# Reading a minibinder's interface with an HMA domain-containing protein

Let's begin with the surface our binder covers on its target, an HMA domain-containing protein from Bacteroidota. One part is a largely hydrophobic helix near the N-terminus. The other is a patch of loops, strands and helices, where nonpolar side chains lie among charged ones.

Here is the target: MNLIVKIILLLTLMLTYKESSAQINNQKTETVKILGVCGNCKMRIEKTGNLNKIVKVNWNKYTQTAIIKYDSTVTNKDEILKRISLVGHDNELFLAPDSAYSSFPTHCQYERLEKKEIFKIN

And here is the starting binder, two helices joined by a loop: SEEELKEAVKRTAFKMLRDAKRWVKSLKREIKENPYFSEEERKRIIKRAEKPLKKVIEMTKFVLKVL

Computed backbone of the complex, before any changes:
Amino acid sequence: MNLIVKIILLLTLMLTYKESSAQINNQKTETVKILGVCGNCKMRIEKTGNLNKIVKVNWNKYTQTAIIKYDSTVTNKDEILKRISLVGHDNELFLAPDSAYSSFPTHCQYERLEKKEIFKIN
Amino acid sequence: SEEELKEAVKRTAFKMLRDAKRWVKSLKREIKENPYFSEEERKRIIKRAEKPLKKVIEMTKFVLKVL
């Protein structure tokens, strides 16, 4: 096999690999409100939301917002925020179950949203 | 040299294959261990993860056949 063919194959493999491994495919980026107050809140929110190469959640405790980046062909904002609510964190779409919220230490018990503050009521 | 280039292409292909396999395995473990994914979402995630792996396998087979 000649050198030109090998270079073309290598360049093709590298380009395919970079696309597959470097970014979330079909990425959508949104800023969302998620309540929490403590360092463990950041870890919990991000660990629950994150899914390597599919979802990246970066939550800021000082603004109580997250930048979420996700593959829009695989998941969506509702599914990400629902999952986060189920572990105890009220957000712009869903309230957490009372039992999940109540399980937090007192210093992680943020002031909860009222039902009328939710943009999407289900 | 030609042999050095052949080895570089092979090494790159095997690395890409290893990384793709590791990612799919890690993803399946992560969604299995997290109870807050719906079954429909789990199915979409798995199906989408397996497509790139299949493509890398086919590409690796082609590269090895041509070399």

All the structures and outcomes we discuss are computed, with nothing measured at the bench. Each trial alters the best design so far, which we call the template, and is judged against it.

## Trial 1: T12→M

We start in the binder's first helix, where T12 grazes target L10 and M14. With methionine there, the design scores level with the template. The longer side chain reaches target L13, M14 and Y17, but the added contact brings no evident benefit, and threonine stays.

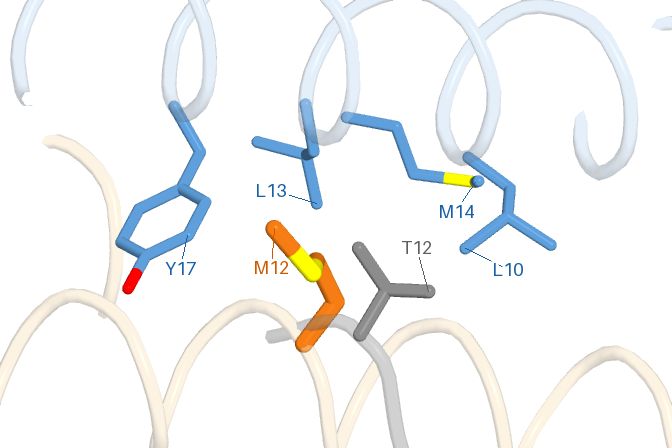
T12→M, with the old side chain gray, the new one orange, and target L10, L13, M14 and Y17 blue. Each close-up shows one of several predicted models, with close polar atoms joined by dashes; some don't hold up in repeat predictions, and the text doesn't count them.

## Trial 2: W23→L

Further along that helix, W23 lies against target N52, K53 and I54 and hydrogen-bonds to the N52 backbone. Leucine scores below the template. It only brushes target S21 and K53, so we are probably missing both the broad indole ring and its hydrogen bond donor.

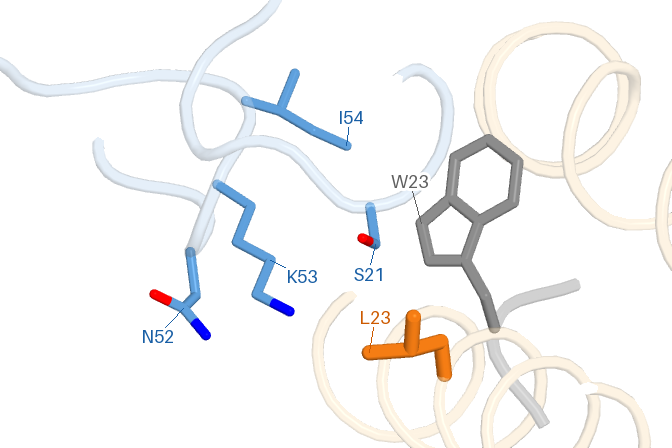
W23→L beside target S21, N52, K53 and I54.

## Trial 3: W23→V

Now valine replaces the same tryptophan, opposite target N52, K53 and I54. This variant also scores below the template. Valine makes no lasting contact, which suggests that a small hydrophobic group cannot span the gap.

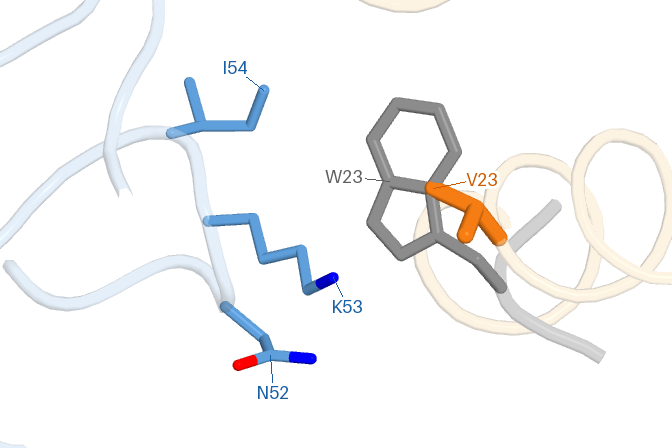
W23→V with target N52, K53 and I54.

## Trial 4: E41→K

In the binder's second helix, E41 forms a salt bridge with target R83 and a hydrogen bond with T75, yet sits close to the target's acidic E79. What if we reverse its charge? Lysine scores far below the template. The complex is too uncertain for us to read new contacts, though repulsion from R83 is a plausible cause.

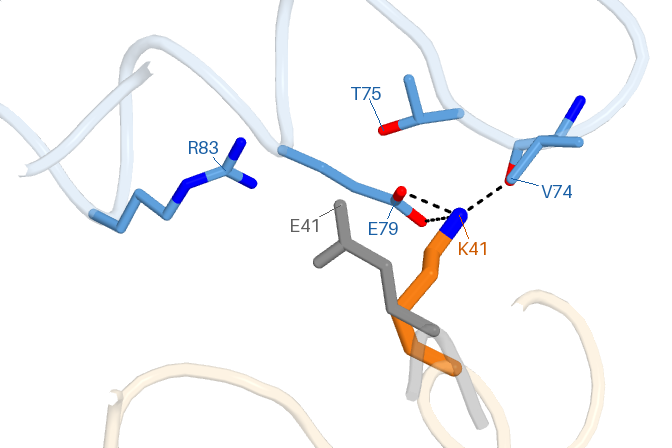
E41→K near target V74, T75, E79 and R83.

## Trial 5: R48→Y

Two turns on, binder R48 rests against target V74. Tyrosine here scores above the template, and we carry it forward. It contacts target I54, D71 and V74 and hydrogen-bonds to D71. A rigid ring with a polar tip seems to suit this partly greasy, partly acidic spot.

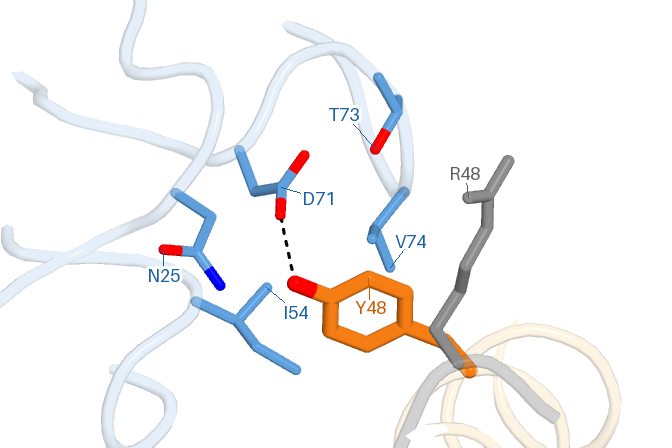
R48→Y among target N25, I54, D71, T73 and V74.

## Trial 6: E30→F

In the new template's first helix, E30 touches target L51 and hydrogen-bonds to the backbone of N52. Put in phenylalanine, and the design scores below the template. The ring still meets L51, but the hydrogen bond is gone and the binder shifts. That polar link may help hold the helix in register.

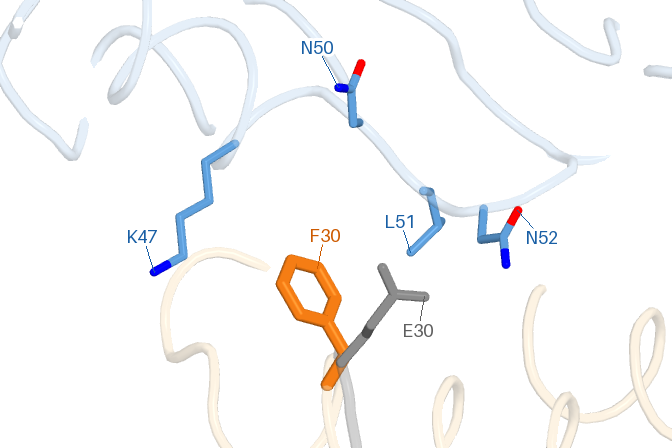
E30→F beside target K47, N50, L51 and N52.

## Trial 7: Y36→F

In the binder's loop, Y36 leans on target R83, L86 and V87. Phenylalanine, which removes just the hydroxyl, scores about even with the template. All those contacts persist, so the ring appears to do the work. We keep tyrosine.

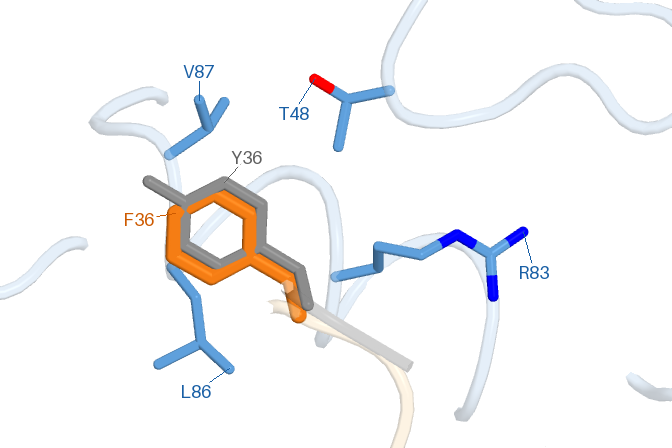
Y36→F against target T48, R83, L86 and V87.

## Trial 8: I31→L

Late in the binder's first helix, I31 touches target L51. Its isomer leucine scores above the template and becomes part of it. The partner is still L51, so the contacts do not explain the gain. Moving the branch away from the backbone may ease the fit or favor the helix.

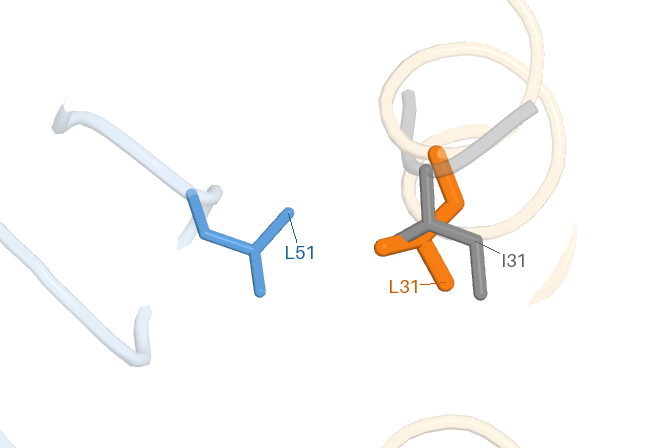
I31→L next to target L51.

## Trial 9: F37→Q

Back in the binder's loop, F37 sits against both target L51 and R83. With glutamine in its place, the design scores far below the template. The amide hardly reaches L51, the R83 contact disappears, and the binder repositions. We can infer that the nonpolar ring anchors this end of the interface.

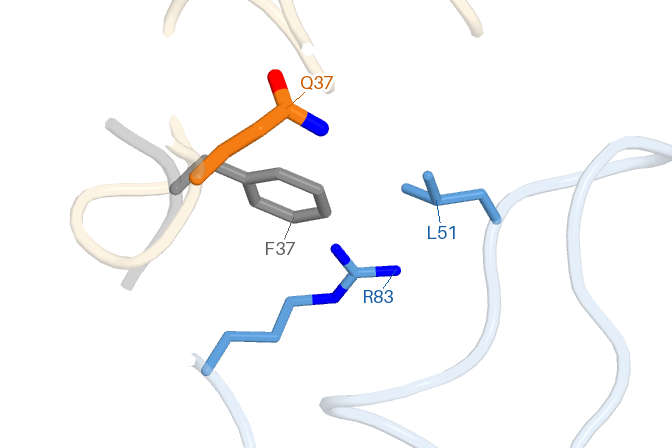
F37→Q with target L51 and R83.

## Trial 10: P52→K

Binder P52, in the second helix, has no consistent partner on the target. Lysine scores on a par with the template and just skims target N25. Proline usually strains a helix, but replacing it alone makes little difference here, and the template stands.

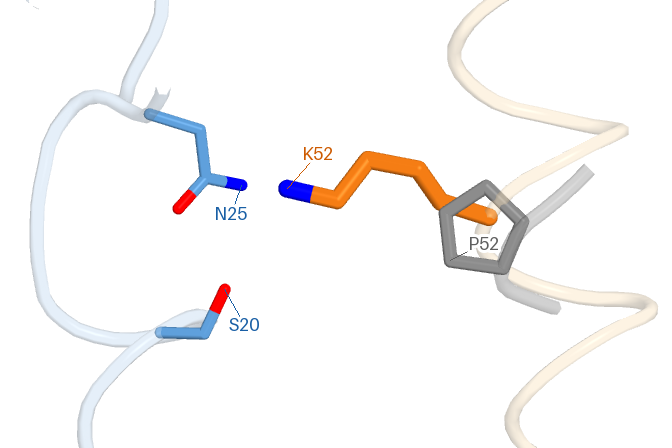
P52→K near target S20 and N25.

## Trial 11: F62→D

Toward the end of that helix, F62 makes glancing contact with target L9. Swap it for aspartate, and the design scores much like the template, which we retain. Aspartate finds no stable partner, while binder V63 picks up target L9 and L13. Position 62 looks peripheral.

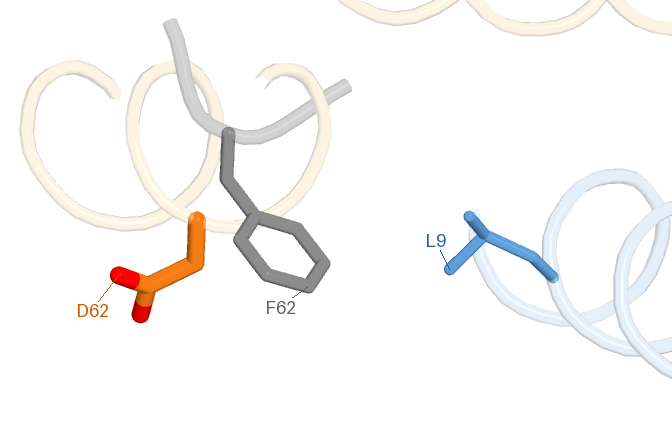
F62→D beside target L9.

## Trial 12: W23→S, R44→S and V66→W

Here three changes arrive together. Binder W23 covers target N52 through I54. In the second helix, R44 forms a salt bridge with target E79 and hydrogen-bonds to the V74 backbone, while binder V66 touches target M1.

The combination scores below the template. S23 loses its hold, S44 keeps only the backbone bond, W66 engages target K6 and L10, and the binder moves. Losing W23 is a likely contributor, given the earlier trials, but we cannot separate the effects.

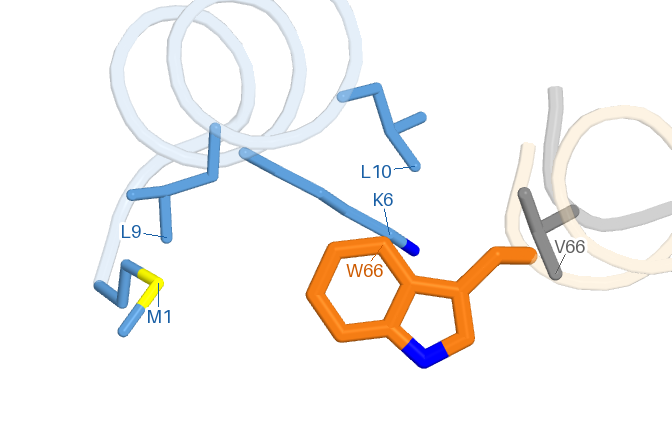
V66→W with target M1, K6, L9 and L10.

## Trial 13: L5→M

Near the binder's N-terminus, L5 lies along target K6 and I7. Methionine scores level with the template, so leucine remains. The new side chain also reaches target L3 and L10, but perhaps the cost of ordering a flexible chain offsets that.

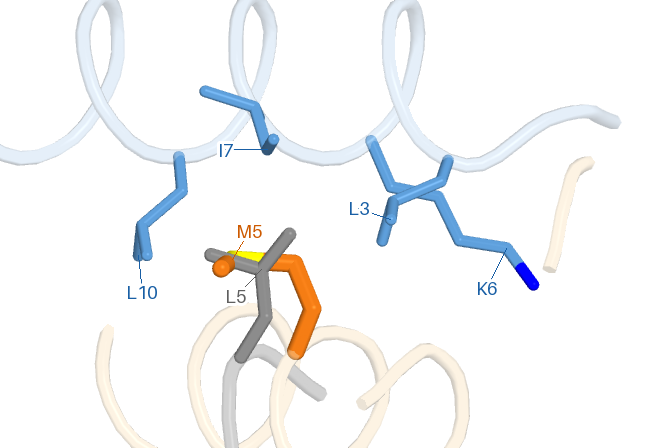
L5→M along target L3, K6, I7 and L10.

## Trial 14: T12→I

We return to binder T12, which now touches target L13, and try isoleucine. The result scores about even with the template and is set aside. Contact moves over to target M14. As with methionine, extra hydrophobic bulk seems to buy little here.

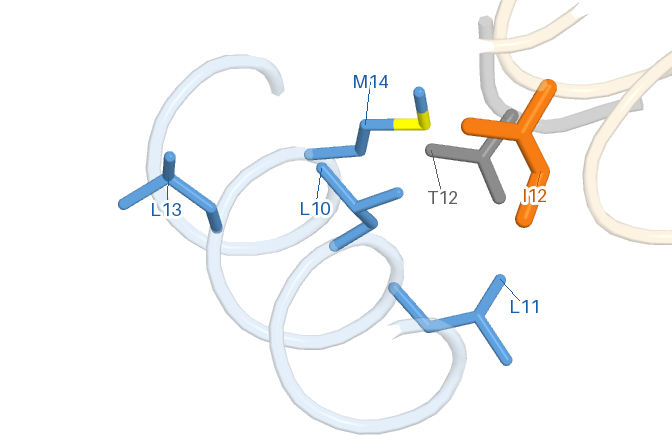
T12→I near target L10, L11, L13 and M14.

## Trial 15: E2→W, L27→V and P52→K

In the binder's first helix, E2 forms a salt bridge with target K6, and L27 contacts target L51 and I54. Binder P52 has no regular partner. Changing all three gives a design that scores above the template and replaces it.

W2 now lies against K6, V27 keeps only I54, and K52 grazes target N25. Hydrogen bonds also appear from binder K15 to target Y17 and from binder S26 to target N52, so the first helix may settle more favorably. P52→K was neutral alone, which hints at the other changes or their combination, but none can claim the credit.

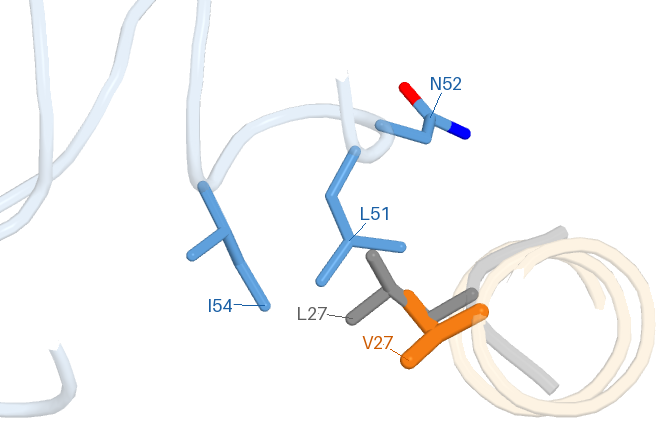
L27→V beside target L51, N52 and I54.

## Trial 16: M16→N

Midway along the binder's first helix, M16 rests on target L13 and Y17. The shorter, polar asparagine scores level with the template, and we keep methionine. Asparagine only brushes target Y17 and S20, and binder K15 and D19 lose their hydrogen bonds to Y17. The contacts leave this tolerance unexplained.

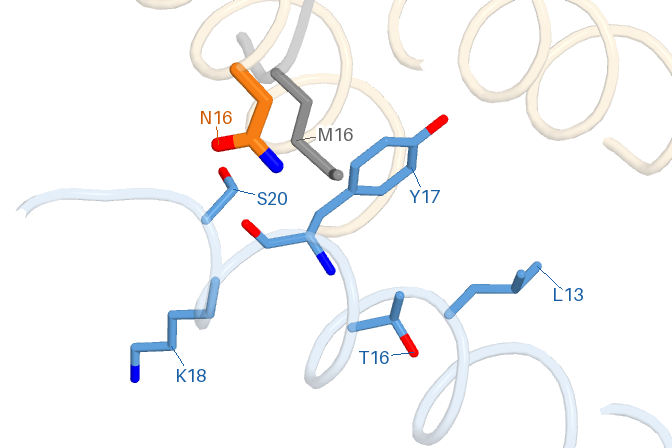
M16→N with target L13, T16, Y17, K18 and S20.

## Trial 17: L31→M, N34→T and K52→T

Binder L31 touches target L51, N34 in the binder's loop hydrogen-bonds to the backbone of target T48, and binder K52 skims target N25. Together, their replacements score below the template. M31 still meets L51, T34 touches T48 without the hydrogen bond, and T52 has no lasting partner. Binder Y36 also loses T48, so a loosened loop is one possible cause, though no change is tested alone.

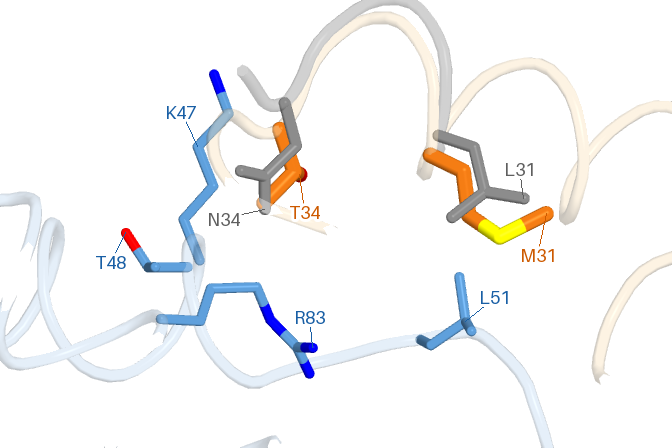
N34→T and L31→M near target K47, T48, L51 and R83.

## What this target wants

The best design is the one from trial 15. It carries E2→W, L27→V, I31→L, R48→Y and P52→K, and it scores far above the start, with a confidently predicted interface.

Its sequence is: SWEELKEAVKRTAFKMLRDAKRWVKSVKRELKENPYFSEEERKRIIKYAEKKLKKVIEMTKFVLKVL

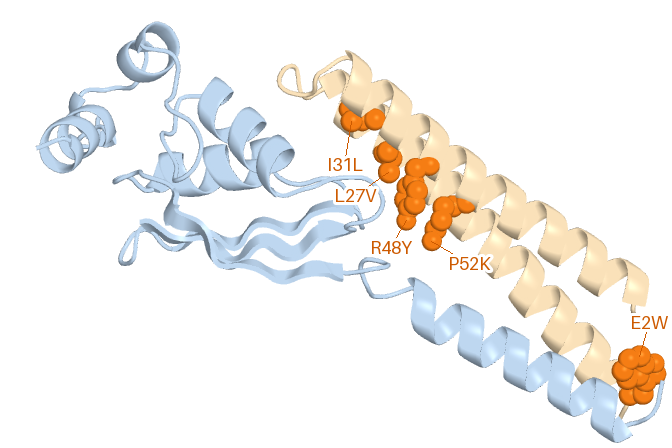
The whole final complex, with the target pale blue, the binder pale orange, and side chains that differ from the start as orange spheres.

So what should you take home? The predictions favor a close fit around target L51 and its neighbors. On the binder, that means tryptophan at 23 for target N52 through I54, leucine at 31 for L51, phenylalanine at 37 for L51 and R83, and tyrosine at 48 for D71 and V74. Either tyrosine or phenylalanine serves at 36. They also favor glutamate at binder positions 30 and 41, facing the target's N52 backbone and R83 respectively.

Along the target's N-terminal helix the predictions are more forgiving, tolerating the single changes tried at binder positions 5, 12, 16 and 62. What they argue against is shrinking the binder's W23, making F37 polar, giving position 30 an aromatic ring, or putting a positive charge at 41.